The target was the extracellular endo-alpha-(1→5)-L-arabinanase C-terminal domain-containing protein from Phaeodactylibacter.

Target sequence: MKLLFSISCLLIAPFWLAGQDVFDFTGTWEGILTQEEGGYTPEYAFKLVLEQDGMDIKGRSFVKYGEIYAEMELEGRLIGNRAIHWEEIKLLDNWKHEHMEWCYKRADLFVVKRGAKPKLEGPWSGNTGEADCVPGKIKVSRVSPRA

Starting binder sequence: MTMKELYEAAKEILEKFGEEGQIFINLLRYFIENEIDPEDFFYFIYNDVREALRSFIDDEEKKELVEEFEEIQDELYKFYKEGDFSFLAELKKE

All structures and binding outcomes here were computed, not measured.

The first step combined three binder replacements: Ile23→Leu, Tyr43→His and Glu51→Gln. Ile23 had packed against target Ile79, His85 and Asp108, Tyr43 against target Arg82, while Glu51 grazed target Asn81. The modelled interface deteriorated sharply. Gln51 hydrogen-bonded to Asn81, but Leu23 missed Asp108, His43 only brushed Arg82, and binder Leu27 lost target Leu109. Reduced packing probably outweighed the new bond.

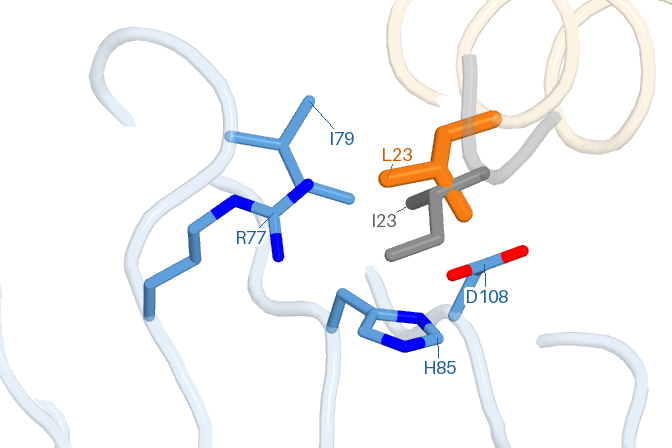
Ile23→Leu beside target Ile79, His85 and Asp108, with the old side chain gray, the new one orange and target residues blue. The close-ups each come from a single predicted structure, whose polar contacts are dashed; only those that persist from model to model count as bonds in the text.

Phe31→Tyr added a hydroxyl to a binder ring resting on target Phe110. Computed binding went down steeply. The rings still met, but binder Asn26 lost its hydrogen bond to target Asp108, and Leu27 again left target Leu109. The hydroxyl may have fitted this nonpolar site poorly, disturbing helix 2.

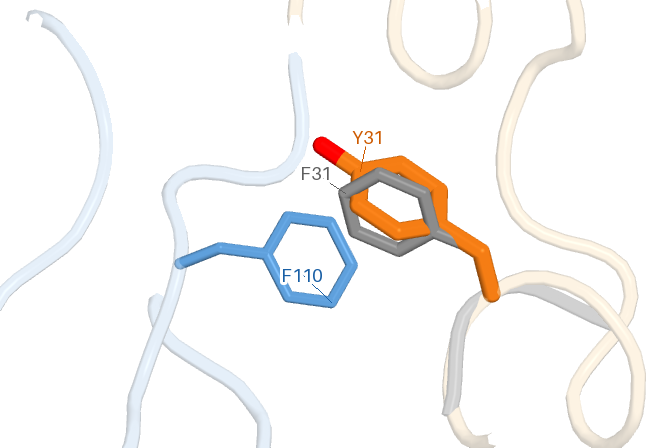
Phe31→Tyr beside target Phe110, with the old binder laid onto the new pose.

Leu27→Asn and Asp48→Leu came together. Leu27 had packed on target Asp108 and Leu109, while Asp48 lay against target Gly80 and Asn81 and hydrogen-bonded to the backbone of Asn81 and Arg82. The variant was far inferior by the score. No reliable binding arrangement emerged, perhaps because asparagine offered less hydrophobic surface, because leucine's side chain could not hydrogen-bond, or both.

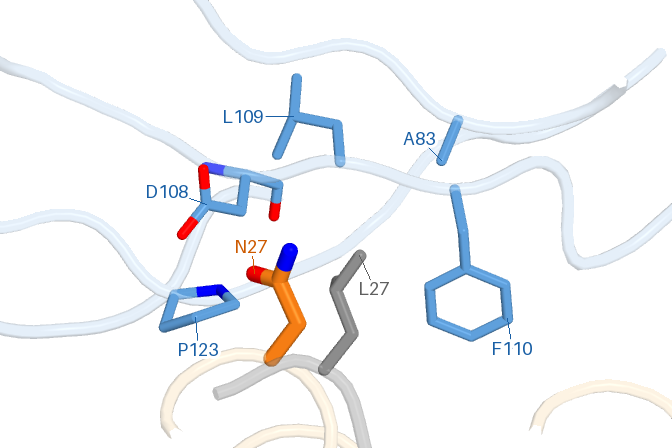
Leu27→Asn laid onto the earlier pose, near target Asp108, Leu109 and Phe110.

Ala52→Gln lengthened a residue in binder helix 3 that had no consistent target contact. The modelled interface improved, making this the running best. Gln52 just reached target Gly80, while binder Glu51 gained a hydrogen bond to target Asn81 and binder Glu19 a salt bridge to target Arg77. The benefit may have been largely indirect.

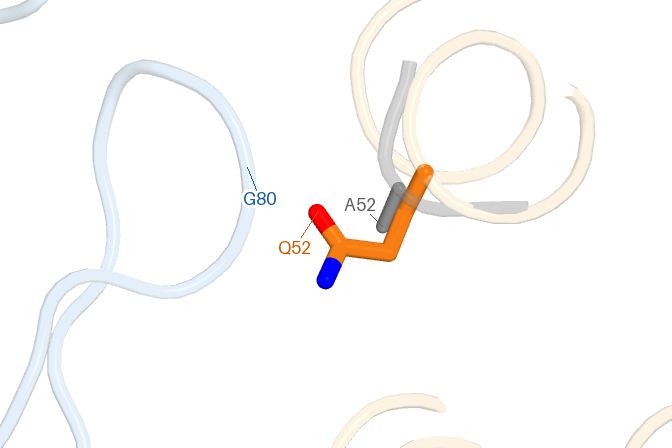
Ala52→Gln beside target Gly80.

The next step paired Ile23→Pro, at the position touching target Ile79, His85 and Asp108, with Gln73→Ala, away from the interface. Computed binding went up, and both replacements were kept. Pro23 preserved the packing, Ala73 stayed out of contact, and binder Asp48 gained a hydrogen bond to the backbone of target Arg82. Binder Glu19 and Glu20 lost their salt bridges to target Arg77, but Glu19 also moved away from the like-charged target Glu87. Proline, often tolerated early in a helix, may have helped seat helix 2, though its effect was not isolated.

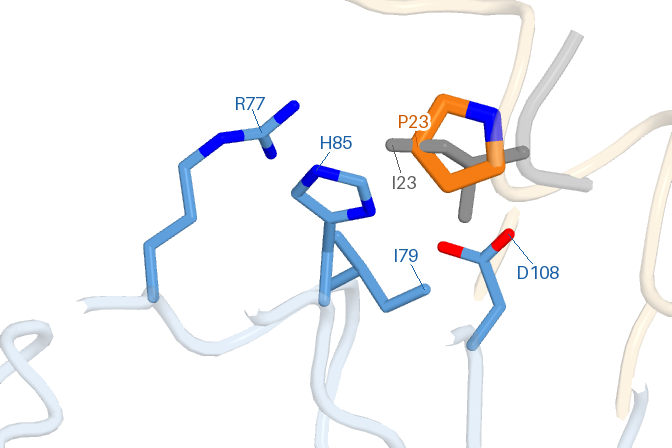
Ile23→Pro near target Arg77, Ile79, His85 and Asp108.

Asp48→Thr was tried with Leu65→Asn. Asp48 had touched target Gly80 and bonded to the backbone of Asn81 and Arg82, whereas Leu65 made no regular target contact. The result was inferior by the score. Thr48 made just a hydrogen bond to Asn81, suggesting that a hydroxyl gripped this loop less well than a carboxylate. Asn65, also out of contact, might have destabilized the binder itself.

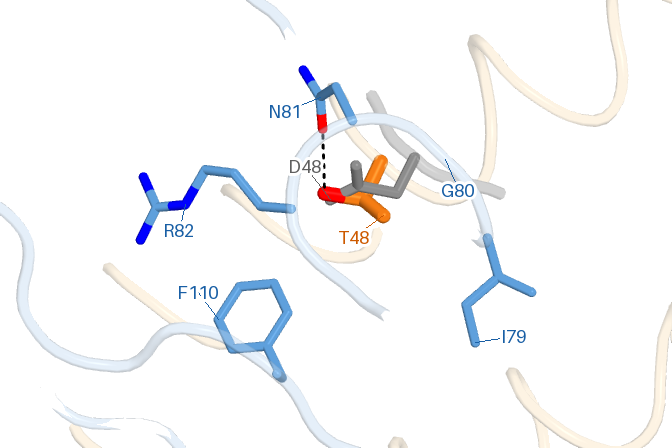
Asp48→Thr beside target Gly80, Asn81 and Arg82.

Glu19→Gln and Tyr30→His followed. Glu19 had skimmed target Arg77, and Tyr30 had hydrogen-bonded to target Glu121 while lying across Glu121, Gly122, Pro123 and Lys137. The modelled interface deteriorated greatly. Both new residues kept the same partners, so the contacts did not explain the drop.

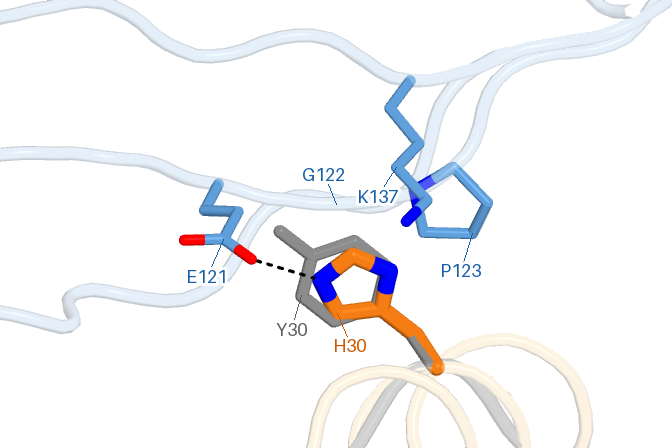
Tyr30→His near target Glu121, Gly122, Pro123 and Lys137, with the old binder laid onto the new pose.

Glu20→Arg, Glu39→Asp and Lys63→Glu made up the next step. Glu20 had lightly touched target Arg77, Glu39 had rested on target Phe15, and Lys63 had no steady partner. This design was superior by the score and became the running best. None of the new residues held a target contact. Elsewhere, binder Ile36, Tyr43 and Gln52 gained packing on target Val112, Phe110 and Ile79 respectively, while Pro23 left target Ile79 and His85, and Tyr43 left target Trp16. Better seating on the target's hydrophobic strand residues may have been responsible.

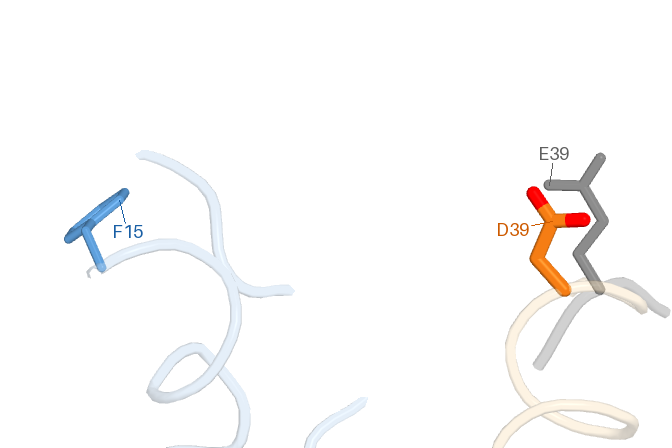
Glu39→Asp near target Phe15.

Leu27→Arg, Phe31→Tyr and Asp40→Tyr altered three binder residues that all touched target Phe110. Leu27 also packed on target Asp108 and Leu109, and Asp40 formed a salt bridge with target Arg82. Computed binding fell a long way. The binder could not be placed with confidence. Added charge and bulk plausibly disrupted the hydrophobic patch, and Tyr31 had already fared badly alone.

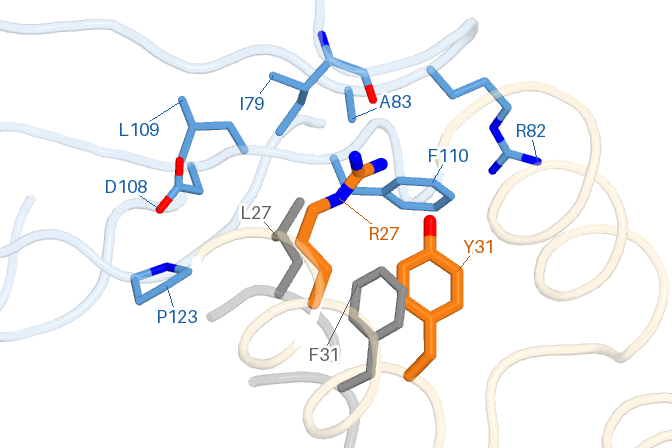
Leu27→Arg and Phe31→Tyr laid onto the earlier pose, near target Asp108, Leu109 and Phe110.

Pro23→Trp accompanied Leu27→Asn. Both old residues had leaned on target Asp108, with Leu27 extending to Leu109 and Phe110. By the score, the pair was much inferior. Again there was no dependable pose. Tryptophan may have crowded the site, but every polar replacement of Leu27 had now coincided with this result, suggesting a need for a nonpolar side chain.

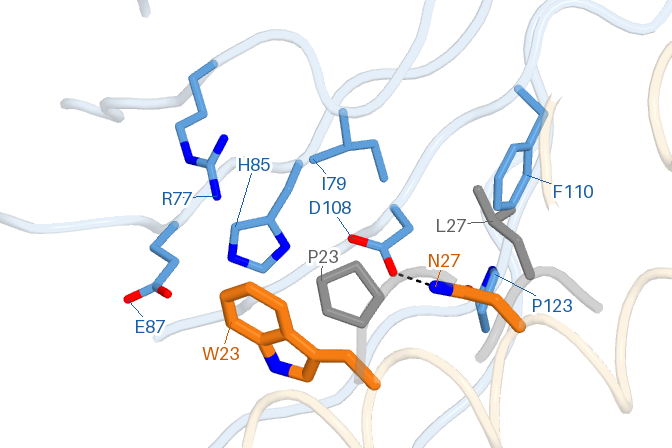
Pro23→Trp and Leu27→Asn near target Ile79, His85, Asp108 and Phe110.

Next came Phe24→Trp, Asp40→Asn and Asp48→Leu. Phe24 had packed on target Ile79, Asp40 had paired with target Arg82 and touched Phe110, and Asp48 had held the target's Gly80–Arg82 loop. The modelled interface deteriorated. Trp24 kept Ile79, and Asn40 traded the salt bridge for a hydrogen bond while adding packing and a backbone bond at target Val112. Leu48 lost hold of the loop, a likely contributor, and binder Ile36 left Val112.

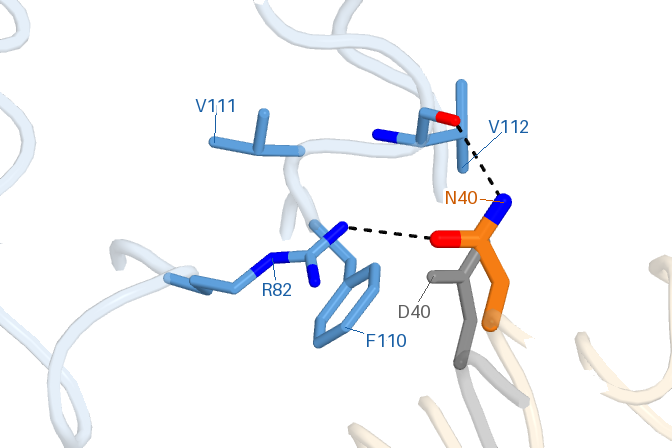
Asp40→Asn near target Arg82, Phe110 and Val112.

Tyr43→Phe and Phe44→Val trimmed neighboring binder aromatics. Both had touched target Phe110, with Tyr43 also on Arg82 and Phe44 on Ala83. Computed binding was essentially unchanged, and neither was kept. The pose shifted, leaving Phe43 on target Arg82 and Lys113, and Val44 on Phe110. Binder Asp40 lost its salt bridge, but Asp37 formed one with target Arg114, and Tyr30 and Ile36 reached Phe110. Gains and losses apparently balanced.

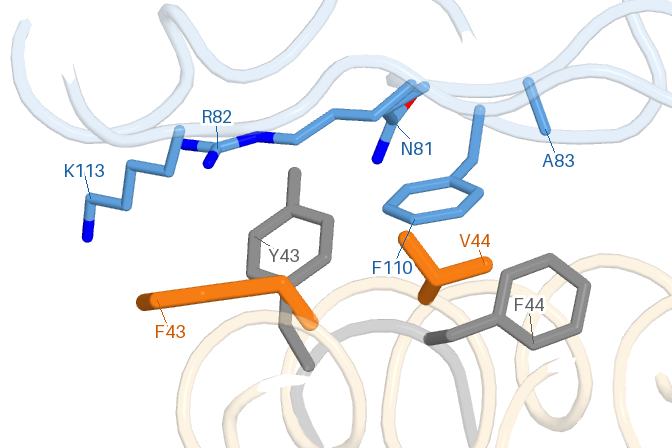
Tyr43→Phe and Phe44→Val near target Arg82, Ala83, Phe110 and Lys113.

Asn26→Thr, Tyr43→Trp and Asp48→Ser were then combined. Asn26 had hydrogen-bonded to target Asp108, Tyr43 had spanned target Arg82 and Phe110, and Asp48 had bonded to the target loop's backbone. The modelled interface deteriorated markedly. Thr26 merely grazed Asp108 and target Pro123, Trp43 kept only Arg82, and Ser48 only a hydrogen bond to target Asn81. Shortening polar anchors on both helices probably contributed.

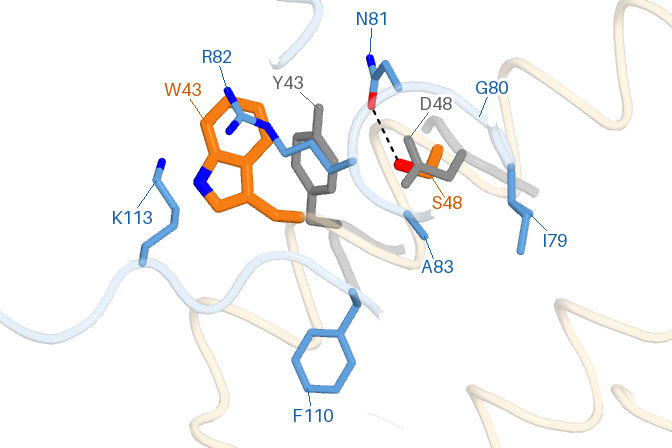
Tyr43→Trp and Asp48→Ser near target Gly80, Asn81, Arg82 and Phe110.

Phe42→Glu and Ala89→Glu changed binder residues with no persistent target contact. Computed binding rose, giving a new running best. Neither glutamate engaged the target, but binder Pro23 regained target Ile79, and Asp40 moved from target Phe110 to Val112 and hydrogen-bonded to the Lys113 backbone. Extra negative charge may have suited this lysine- and arginine-rich site, although the contacts did not establish that.

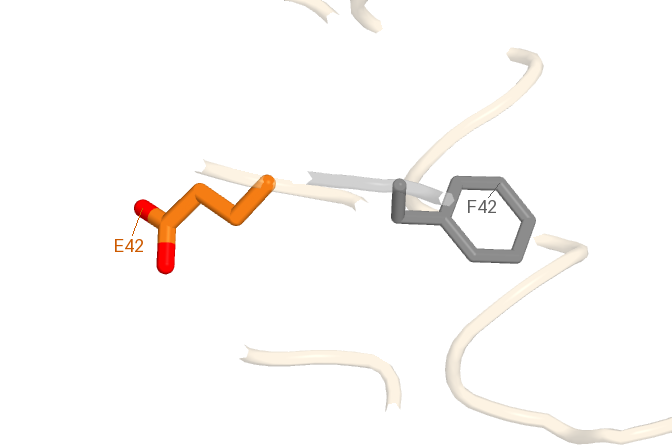
Phe42→Glu, with the old binder laid onto the new pose and no target residue close enough to draw.

Glu35→Lys and Glu64→Lys reversed two binder charges away from the interface. The variant was about level by the score and was not adopted. Neither lysine found a target partner, and the result argued against net charge alone explaining the previous gain.

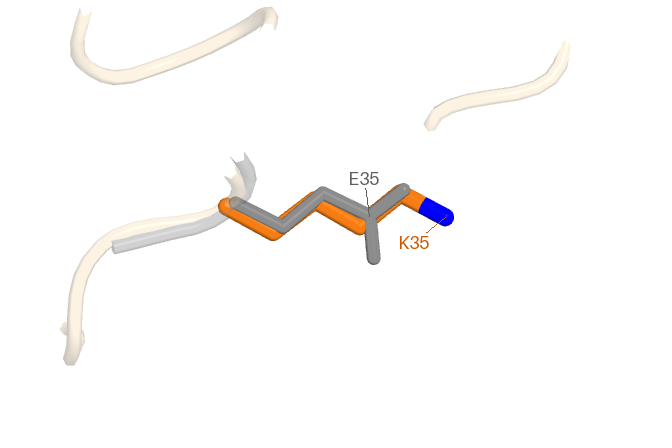
Glu35→Lys, with no target residue near enough to show.

The best design overall carried Glu20→Arg, Ile23→Pro, Glu39→Asp, Phe42→Glu, Ala52→Gln, Lys63→Glu, Gln73→Ala and Ala89→Glu. It was far superior to the start by the score, with a confidently predicted interface.

Final binder sequence: MTMKELYEAAKEILEKFGERGQPFINLLRYFIENEIDPDDFEYFIYNDVREQLRSFIDDEEKEELVEEFEEIADELYKFYKEGDFSFLEELKKE

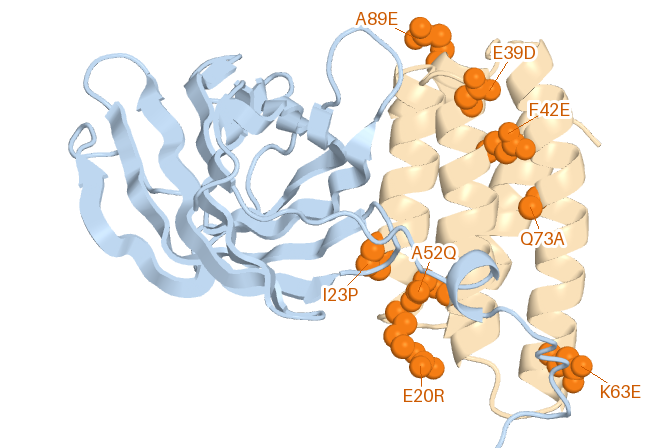
The final complex, with the target pale blue, the binder pale orange and side chains differing from the start as orange spheres.

The predictions favored nonpolar coverage of target Ile79 and the Asp108–Val112 strand, supplied by binder Pro23, Phe24, Leu27, Phe31, Ile36, Tyr43 and Phe44, with some latitude at 43 and 44. Around this, they favored Asn26 bonding to target Asp108, Tyr30 lying over target Glu121–Pro123, and Gln52 reaching target Ile79 and Gly80. Aspartates suited position 40, beside target Arg82 and the Lys113 backbone, and position 48, against the Asn81–Arg82 backbone. Asn34 bonded to target Lys137 but was never varied.

The clearest replacement to avoid was tyrosine at 31. Polar residues at 27, histidine at 30 and any loss of Asp48 were also disfavored, though tested only in combinations. Salt bridges to target Arg77 appeared dispensable, and the predicted gains came from changes at or beyond the interface's edge that left its central side chains intact.